# Mutating a minibinder against a bacterial DUF1499 protein

The target is a DUF1499 domain-containing protein from bacteria.

Target sequence: MRDLPPCPATPNCVSTQAVRSRQRMDPIPYAGPLRAARARMLAVLQALPRTRIVEEGADVLRAECHSLVFRFVDDVEIRFDDTAKLIHFRSASRLGRSDFGVNRERMDHLRKAFLGGS

Starting minibinder sequence: MNLNRPITEEEIEDLLRRMEAFLAANPRPTPQTRQVRAAVANGREGFEQALREGVRPSTLRIGLLRMLELLQ

Predicted starting complex, target first:
């Protein structure tokens, strides 16, 4: 698994690999083969509103999430560490300083959907 | 701040005025001015459609707050 891009200092980025504790989130654990975990996460991403999948790789998914009305773009990158059985992620806004919690809420939602969905 | 407070017509009008003032003060194309210009073009209709569809006030207010911050 390759490292995620670092978060900038602005409070509109969360990452499982963030240096700043206020931007850090825990990785998502998975069981079973990588391709099954990737397919499951892809389905979770595709169920998000106004979300477009922009890259599907063997151990990476990238998506663009558009906000309603003003169409701000948040970039989501998901990487699978199949050795550790952990999903790493980054969710970051392209513009502005504060996202008012949107990126963290999105990743909390994805975690719940991934772990709770069958 | 109460994210669940309904967006008012006055808030929409104030935001539109601020976006237009920002564009007048910042004529050079930048990622910020491109974002604001697109928002001016569709923002009122977008708000009205979201309200008709029952979109949560918190979702609309977050968008408003992100735009207000961008304009500063």
């Amino acid at each position: 698994m390759r490292d995620l891009p670092p978060c900038p200092a602005t409070p509109n980025c969360v990452s499982t690999q963030a240096v700043r504790s206020r931007q850090r989130m825990d990785p998502i654990p998975y069981a079973g083969p990588l391709r099954a975990a990737r397919a499951r996460m892809l389905a979770v991403l595709q169920a998000l509103p106004r979300t477009r999948i922009v890259e599907e790789g063997a151990d990476v998914l990238r998506a663009e999430c558009h906000s309603l009305v003003f169409r701000f773009v948040d970039d989501v990158e998901i990487r699978f560490d199949d050795t550790a059985k952990l999903i790493h992620f980054r969710s970051a806004s392209r513009l502005g300083r504060s996202d008012f919690g949107v990126n963290r809420e999105r990743m909390d939602h994805l975690r719940k959907a991934f772990l709770g969905g069958s | 701040m109460n994210l669940n407070r309904p967006i008012t017509e006055e808030e929409i009008e104030d935001l539109l005025r601020r976006m237009e003032a920002f564009l007048a003060a910042n004529p050079r194309p930048t990622p910020q001015t491109r974002q604001v210009r697109a928002a001016v073009a569709n923002g009122r209709e977008g708000f009205e459609q979201a309200l008709r569809e029952g979109v949560r006030p918190s979702t609309l207010r977050i968008g408003l707050l992100r735009m207000l911050e961008l304009l500063q």

None of these binders has been made or assayed, and every structure and effect on binding described here is a computed prediction.

## Q32N

The first candidate shortens a glutamine in the binder's helix 2 with Q32N, and the modelled interaction is essentially unchanged. Q32 rests against target L95, whereas asparagine, with the same amide on a shorter stalk, only grazes it. That contact seems to be worth little, and the starting design remains the incumbent.

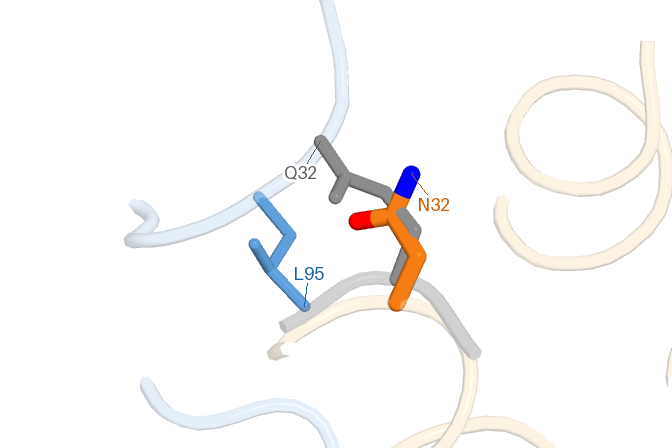
Q32N beside target L95, with the old side chain in gray, the new one in orange and the target in blue. Only one of the repeated predictions is pictured each time, with dashes for its possible hydrogen bonds; the description keeps to bonds found in a majority of the models.

## Q35E

One turn along helix 2, Q35E swaps an amide for a carboxylate, and the predicted effect is negative. Q35 hydrogen-bonds to the backbone of target F70 and R71 while lying against target F72 and L95. Glutamate retains only the L95 contact. Elsewhere, binder A50 meets target L68, and binder M19 leaves target F70.

The two side chains have nearly the same shape, so chemistry is the likely cause. A charged carboxylate cannot donate a hydrogen bond to a backbone carbonyl, and it is costly to strip of water beside nonpolar residues. The mutation is dropped.

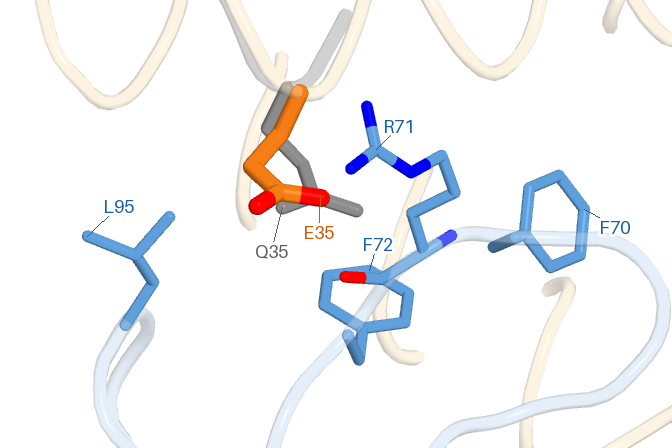
Q35E with target F70, R71, F72 and L95.

## E69D

With E69D, which shortens an acidic side chain in helix 3, the modelled interaction gets stronger. E69 lies along target loop residues R97 and S98 and hydrogen-bonds to their backbone. Aspartate preserves those bonds, adds a salt bridge to R97, and trades the packing against S98 for packing against target F100. Binder Q72 also gains a hydrogen bond to R97.

The shorter side chain probably places its charge better for the arginine, with less flexibility to lose on binding. There are costs, as binder Q35 gives up its bond to the target R71 backbone and binder I62 parts from F100. This candidate becomes the incumbent, and E69D is carried forward.

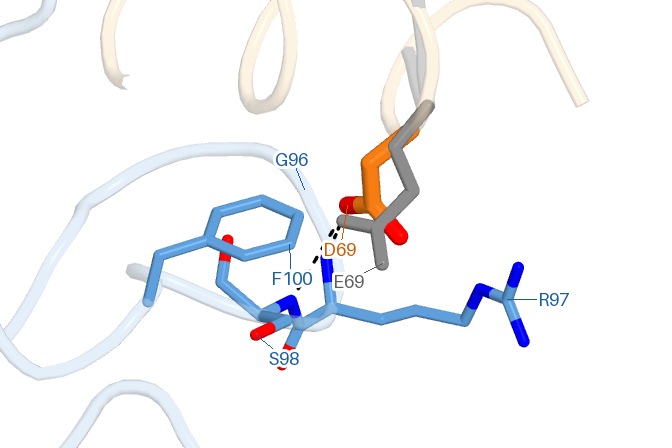
E69D with target G96, R97, S98 and F100.

## R66F

R66F puts an aromatic ring in place of a helix 3 arginine, and the modelled interaction becomes much weaker. In the incumbent, R66 lies against target F72, D99 and F100, while its guanidinium group forms a salt bridge with target D74 and a hydrogen bond with target S93.

Phenylalanine keeps the packing and even extends it to target S98, but it can make neither polar interaction. Binder D69 also stops packing against target R97. New contacts from binder N42 to the target V69 backbone and from binder I62 to target V102 do not compensate. Despite its aromatic lining, this site appears to need a partner for D74 and S93, and the incumbent keeps its arginine.

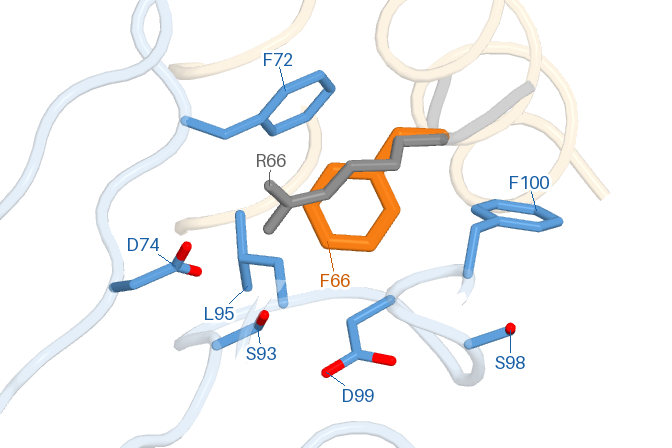
R66F among target F72, D74, S93, S98, D99 and F100.

## Q35R

Back in helix 2, Q35R has a neutral predicted effect. Arginine reproduces what glutamine does in the incumbent, hydrogen-bonding to the backbone of target F70 and resting on target F72 and L95. Set beside Q35E, this suggests that the position needs a hydrogen-bond donor with enough reach, and that a positive charge adds little. The incumbent retains Q35.

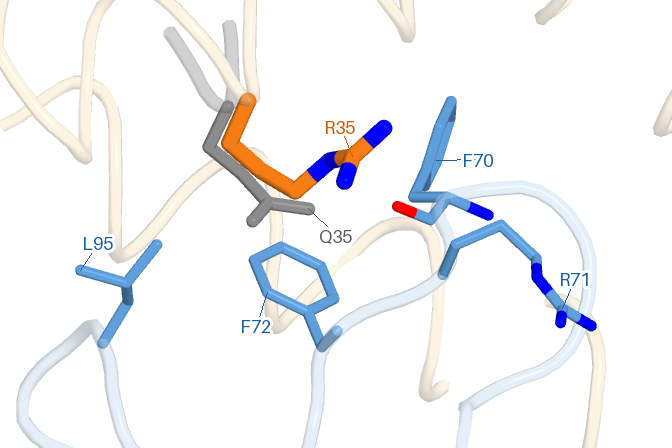
Q35R next to target F70, R71, F72 and L95.

## L15D

The next candidate brings an acid into helix 1 with L15D, which weakens the modelled interaction. L15 is one of several nonpolar binder residues gathered around the ring of target F70, and aspartate hardly reaches that ring. Helix 2 picks up contacts, with binder P31 against target L95 and binder Q35 and A38 against target R71, but they do not make up the difference. A short, charged side chain is presumably a poor wall for a hydrophobic pocket, and L15 stays.

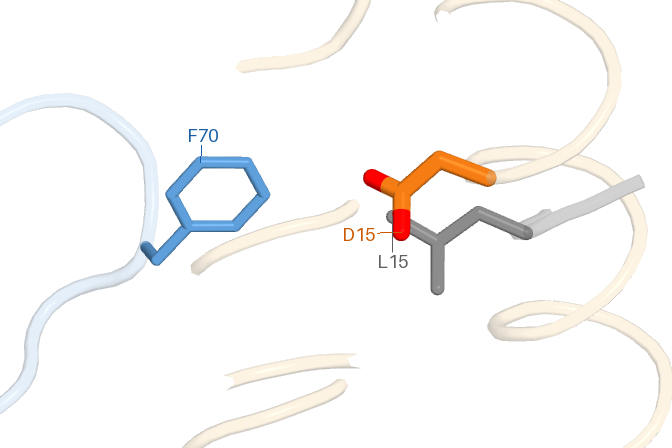
L15D beside target F70.

## L65I

L65I exchanges a helix 3 leucine for its isomer, and the predicted effect is strongly negative. Both side chains touch target F100, so the local contact does not explain the size of the drop.

The differences lie elsewhere. Binder D69 no longer packs against target R97 or F100, and binder M19 leaves target F70, while binder Q35, A38 and N42 gain contacts around target V69 and R71. Isoleucine branches at the beta carbon and suits a helix less well than leucine, so it may alter how helix 3 sits against the target loop. The incumbent is unchanged.

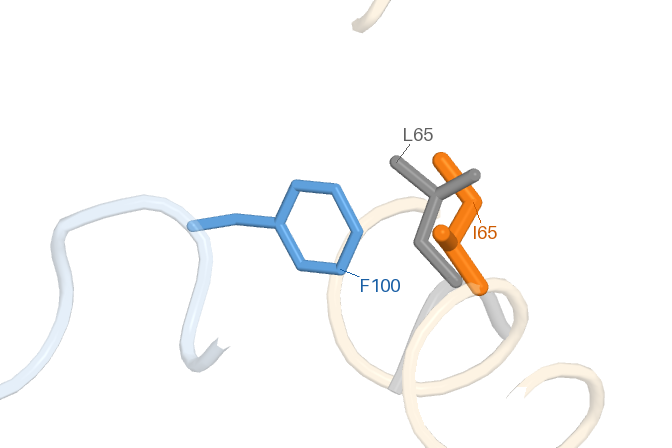
L65I beside target F100.

## L70F

Enlarging a leucine near the end of helix 3 with L70F makes the modelled interaction weaker. Binder L70 sits against target F72 and L95, and the new ring keeps those neighbours and also reaches target G96. Next door, however, binder D69 loses its packing and its backbone hydrogen bond with target R97, and binder Q32 comes away from L95.

Binder Q35 and N42 gain hydrogen bonds to the target backbone, to no net benefit. The extra bulk plausibly disturbs the fit between D69 and the loop, and the mutation is not kept.

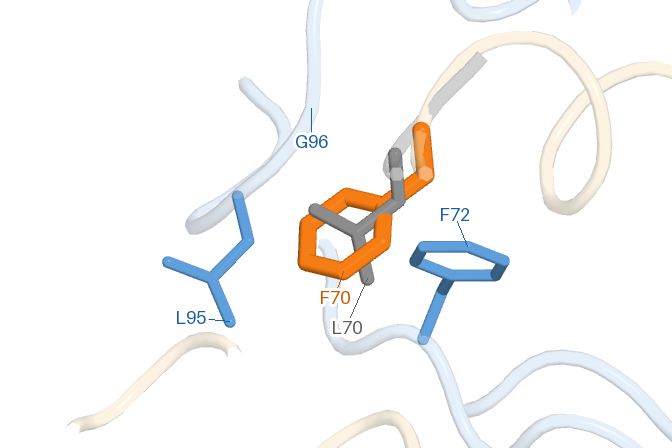
L70F with target F72, L95 and G96.

## R66K

R66K keeps the positive charge at this helix 3 position, and its predicted effect is negative. Lysine still forms the salt bridge with target D74 and touches target F72 and F100, but the hydrogen bond to target S93 and the contact with target D99 are gone. Binder I62 gains a contact with target V102.

The penalty is smaller than for phenylalanine, which suggests that charge supplies part of what arginine offers. The rest may come from the broad guanidinium group, which can engage D74 and S93 together. R66 stays in place.

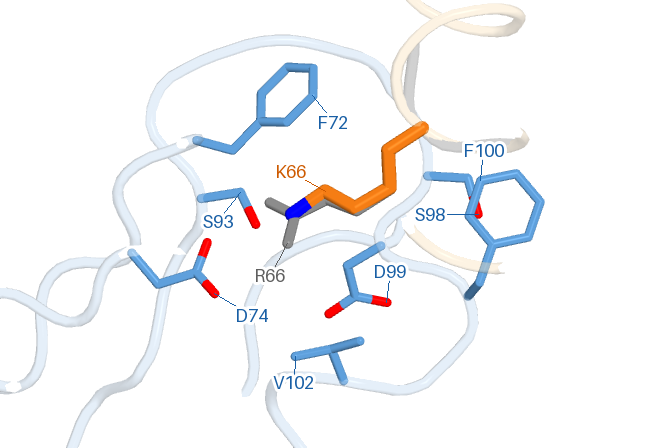
R66K among target F72, D74, S93, D99, F100 and V102.

## Q35V

When Q35V places a small, branched hydrophobic residue in helix 2, the modelled interaction gets weaker. Valine still touches target L95, but it loses target F72 and has no side-chain donor for the backbone of target F70. Binder M19 also loses F70, while binder N42 gains a bond to the target V69 backbone.

Glutamine and arginine thus fare alike here, and glutamate and valine fare worse, consistent with a need for both length and a donor. The incumbent stands.

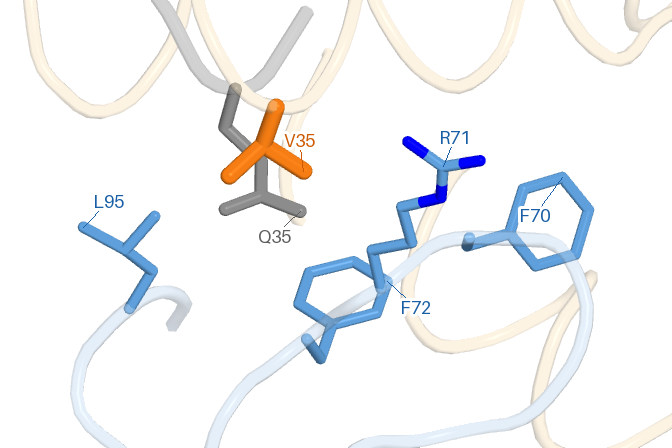
Q35V with target F70, R71, F72 and L95.

## M19F

In helix 1, M19F replaces a flexible side chain with a rigid ring, and the predicted effect is negative. Either residue contacts target F70, and the only contact lost is between binder Q32 and target L95. Since Q32N loosens that same contact without penalty, the contacts do not account for this result. The ring may simply be harder to accommodate among the binder's helices. Methionine is retained.

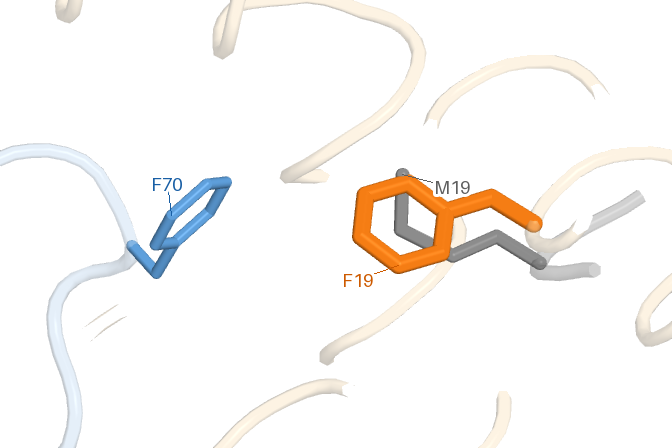
M19F beside target F70.

## R66M

R66M gives helix 3 a long but uncharged side chain, and the modelled interaction weakens sharply. Methionine follows arginine in touching target F72, D99 and F100, yet it loses the salt bridge to target D74 and the hydrogen bond to target S93. Farther away, binder M19, Q32 and V55 lose their respective contacts with target F70, L95 and L68, although binder Q35 and N42 add bonds to the target backbone.

Both nonpolar replacements cost more than lysine does, which points to the charged, hydrogen-bonding tip as the valuable part of R66. The candidate is set aside.

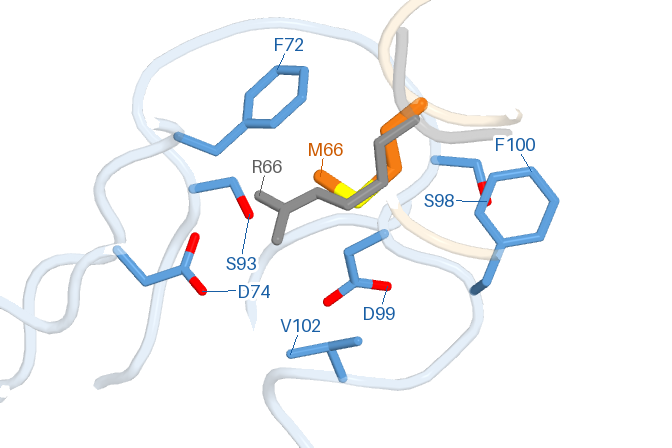
R66M among target F72, D74, S93, D99 and F100.

## M67F

At the neighbouring helix 3 position, M67F has a negative predicted effect. Methionine contacts target F70 and F72, and so does phenylalanine. With the ring present, however, binder L15, M19 and A39 all lose touch with target F70, while binder P31 meets target L95 and binder Q35 and A38 meet target R71. The bulkier residue probably keeps F70 from settling between the binder's helices, where methionine can bend around it. The incumbent keeps M67.

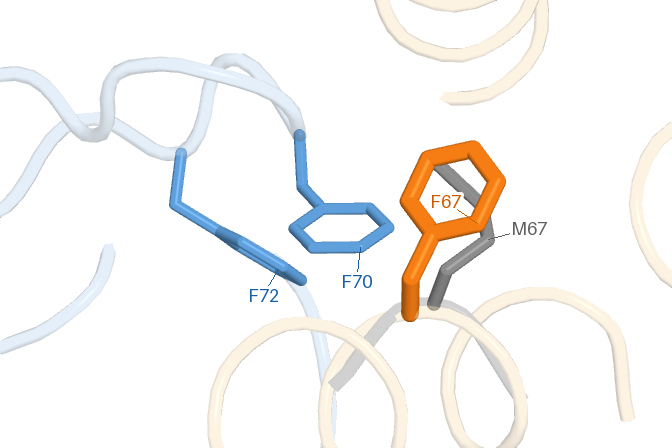
M67F with target F70 and F72.

## F47A

F47A cuts a helix 2 phenylalanine back to a methyl group, leaving the modelled interaction far weaker. F47 lies against target V69 and F70, whereas alanine only brushes V69. New hydrogen bonds from binder Q35 and N42 to the backbone of target R71 and V69 do not offset the loss. Removing the ring takes away hydrophobic cover for this target loop and may also leave a cavity in the binder's own core. The mutation is discarded.

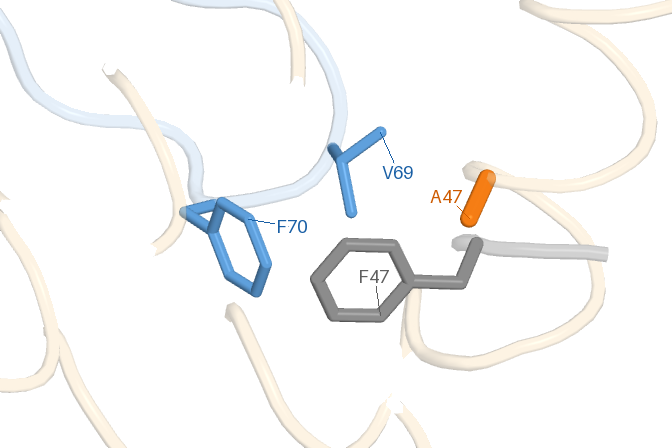
F47A with target V69 and F70.

## G46R

G46R adds a long side chain at a helix 2 glycine, and the predicted effect is positive. Glycine makes only glancing contact with target V69. Arginine hydrogen-bonds to the V69 backbone and lies against both V69 and target R71. Replacing glycine may also steady the helix.

The gain comes even though the new positive charge is close to that of R71, binder M19 loses target F70, and binder F47 loses both V69 and F70. That last change hints that the F47A penalty involves more than direct contact with the target. This candidate becomes the incumbent, now carrying G46R/E69D.

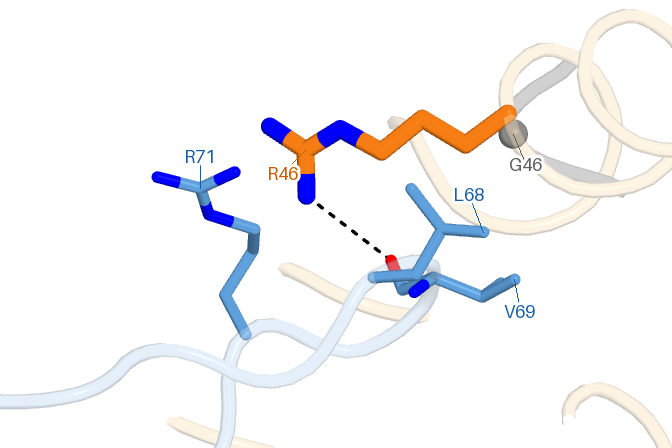
G46R with target L68, V69 and R71.

## R5E

R5E reverses a charge in the binder's N-terminal loop, and the modelled interaction holds steady. Neither residue makes a lasting contact with the target, so the charge probably has no partner there to attract or repel. The incumbent keeps R5.

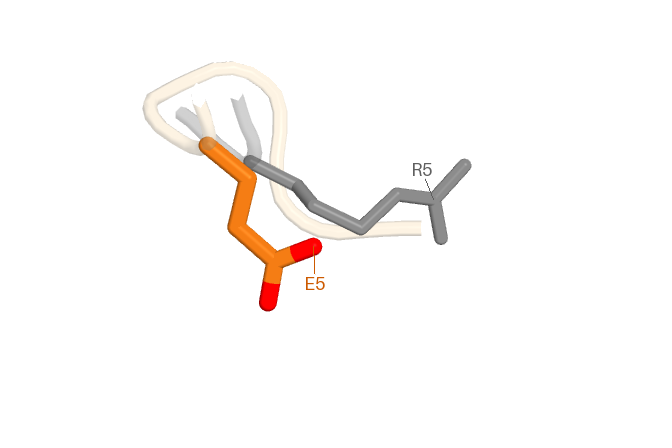
R5E, with no target residue near enough to be drawn.

## I12M

For I12M, a hydrophobic exchange in helix 1, the predicted effect is negligible. Position 12 has no consistent contact with the target before or after the mutation, and the binder appears to accommodate either side chain. The mutation is not carried forward.

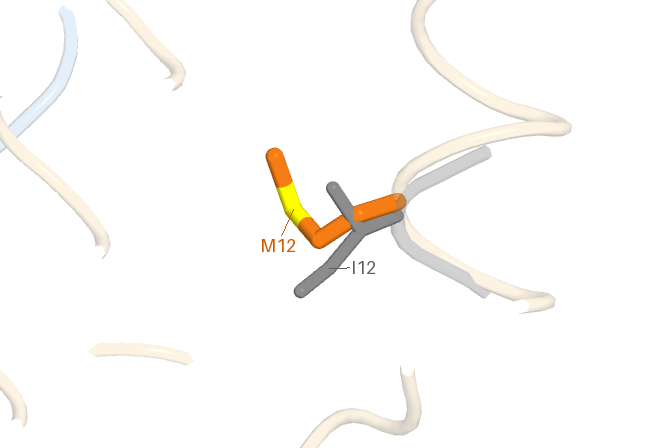
I12M, with no target residue close enough to appear.

## Q32R

Q32R lengthens a helix 2 side chain and gives it a positive charge, leaving the modelled interaction about where it is in the incumbent. Glutamine rests on target L95, and arginine only skims it. A shorter and a longer replacement both loosen this contact at no clear cost, so it looks peripheral. The incumbent retains Q32.

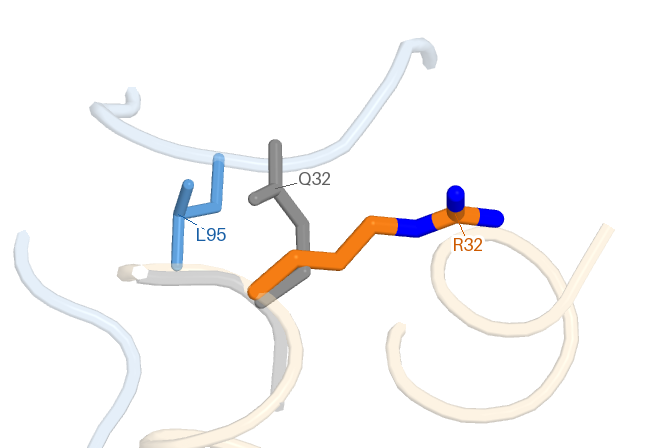
Q32R beside target L95.

## The resulting design: G46R/E69D

The best design overall carries G46R/E69D. Its modelled interaction is much stronger than that of the starting design, and its interface is predicted with confidence.

Final sequence: MNLNRPITEEEIEDLLRRMEAFLAANPRPTPQTRQVRAAVANGRERFEQALREGVRPSTLRIGLLRMLDLLQ

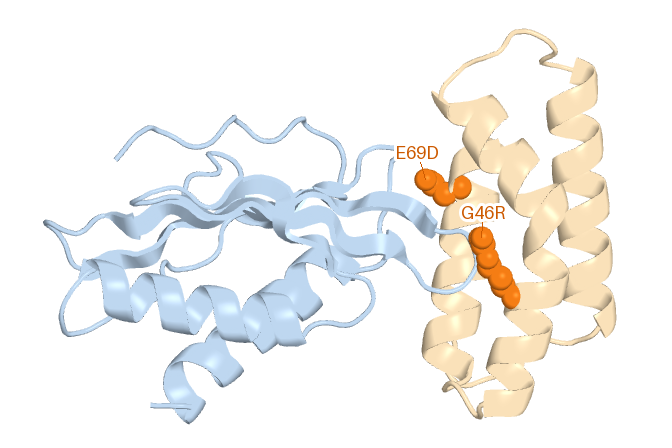
The whole final complex, with the target in pale blue, the binder in pale orange and the G46R/E69D side chains as orange spheres.

## What this target wants from a binder

On helix 3, the predictions favor well-placed charges among hydrophobic neighbours. Binder position 66 does best as arginine, which pairs with target D74 and S93 while lying against target F72 and F100. Lysine is only a partial substitute, and the nonpolar replacements are much poorer. At binder position 69, aspartate is preferred to glutamate for holding the backbone of target R97 and S98. Its salt bridge to R97 appears with the mutation but is not seen in the final model.

On helix 2, the predictions favor long hydrogen-bond donors that reach the target's backbone: glutamine or arginine at position 35 for target F70, and arginine at position 46 for target V69. Glutamate and valine are best avoided at position 35.

The remaining contacts are largely hydrophobic. Binder L15, A39 and M67 surround target F70, binder M67 and L70 cover target F72, binder L65 meets target F100, and binder V55 meets target L68. Shape seems to matter more than size here, since the models disfavor phenylalanine at binder positions 19, 67 and 70, and strongly disfavor isoleucine at 65. They also argue against aspartate at 15 and against trimming binder F47 to alanine, even though that ring no longer packs against the target in the final design. Binder positions 5, 12 and 32 tolerate the mutations tried, with no predicted gain.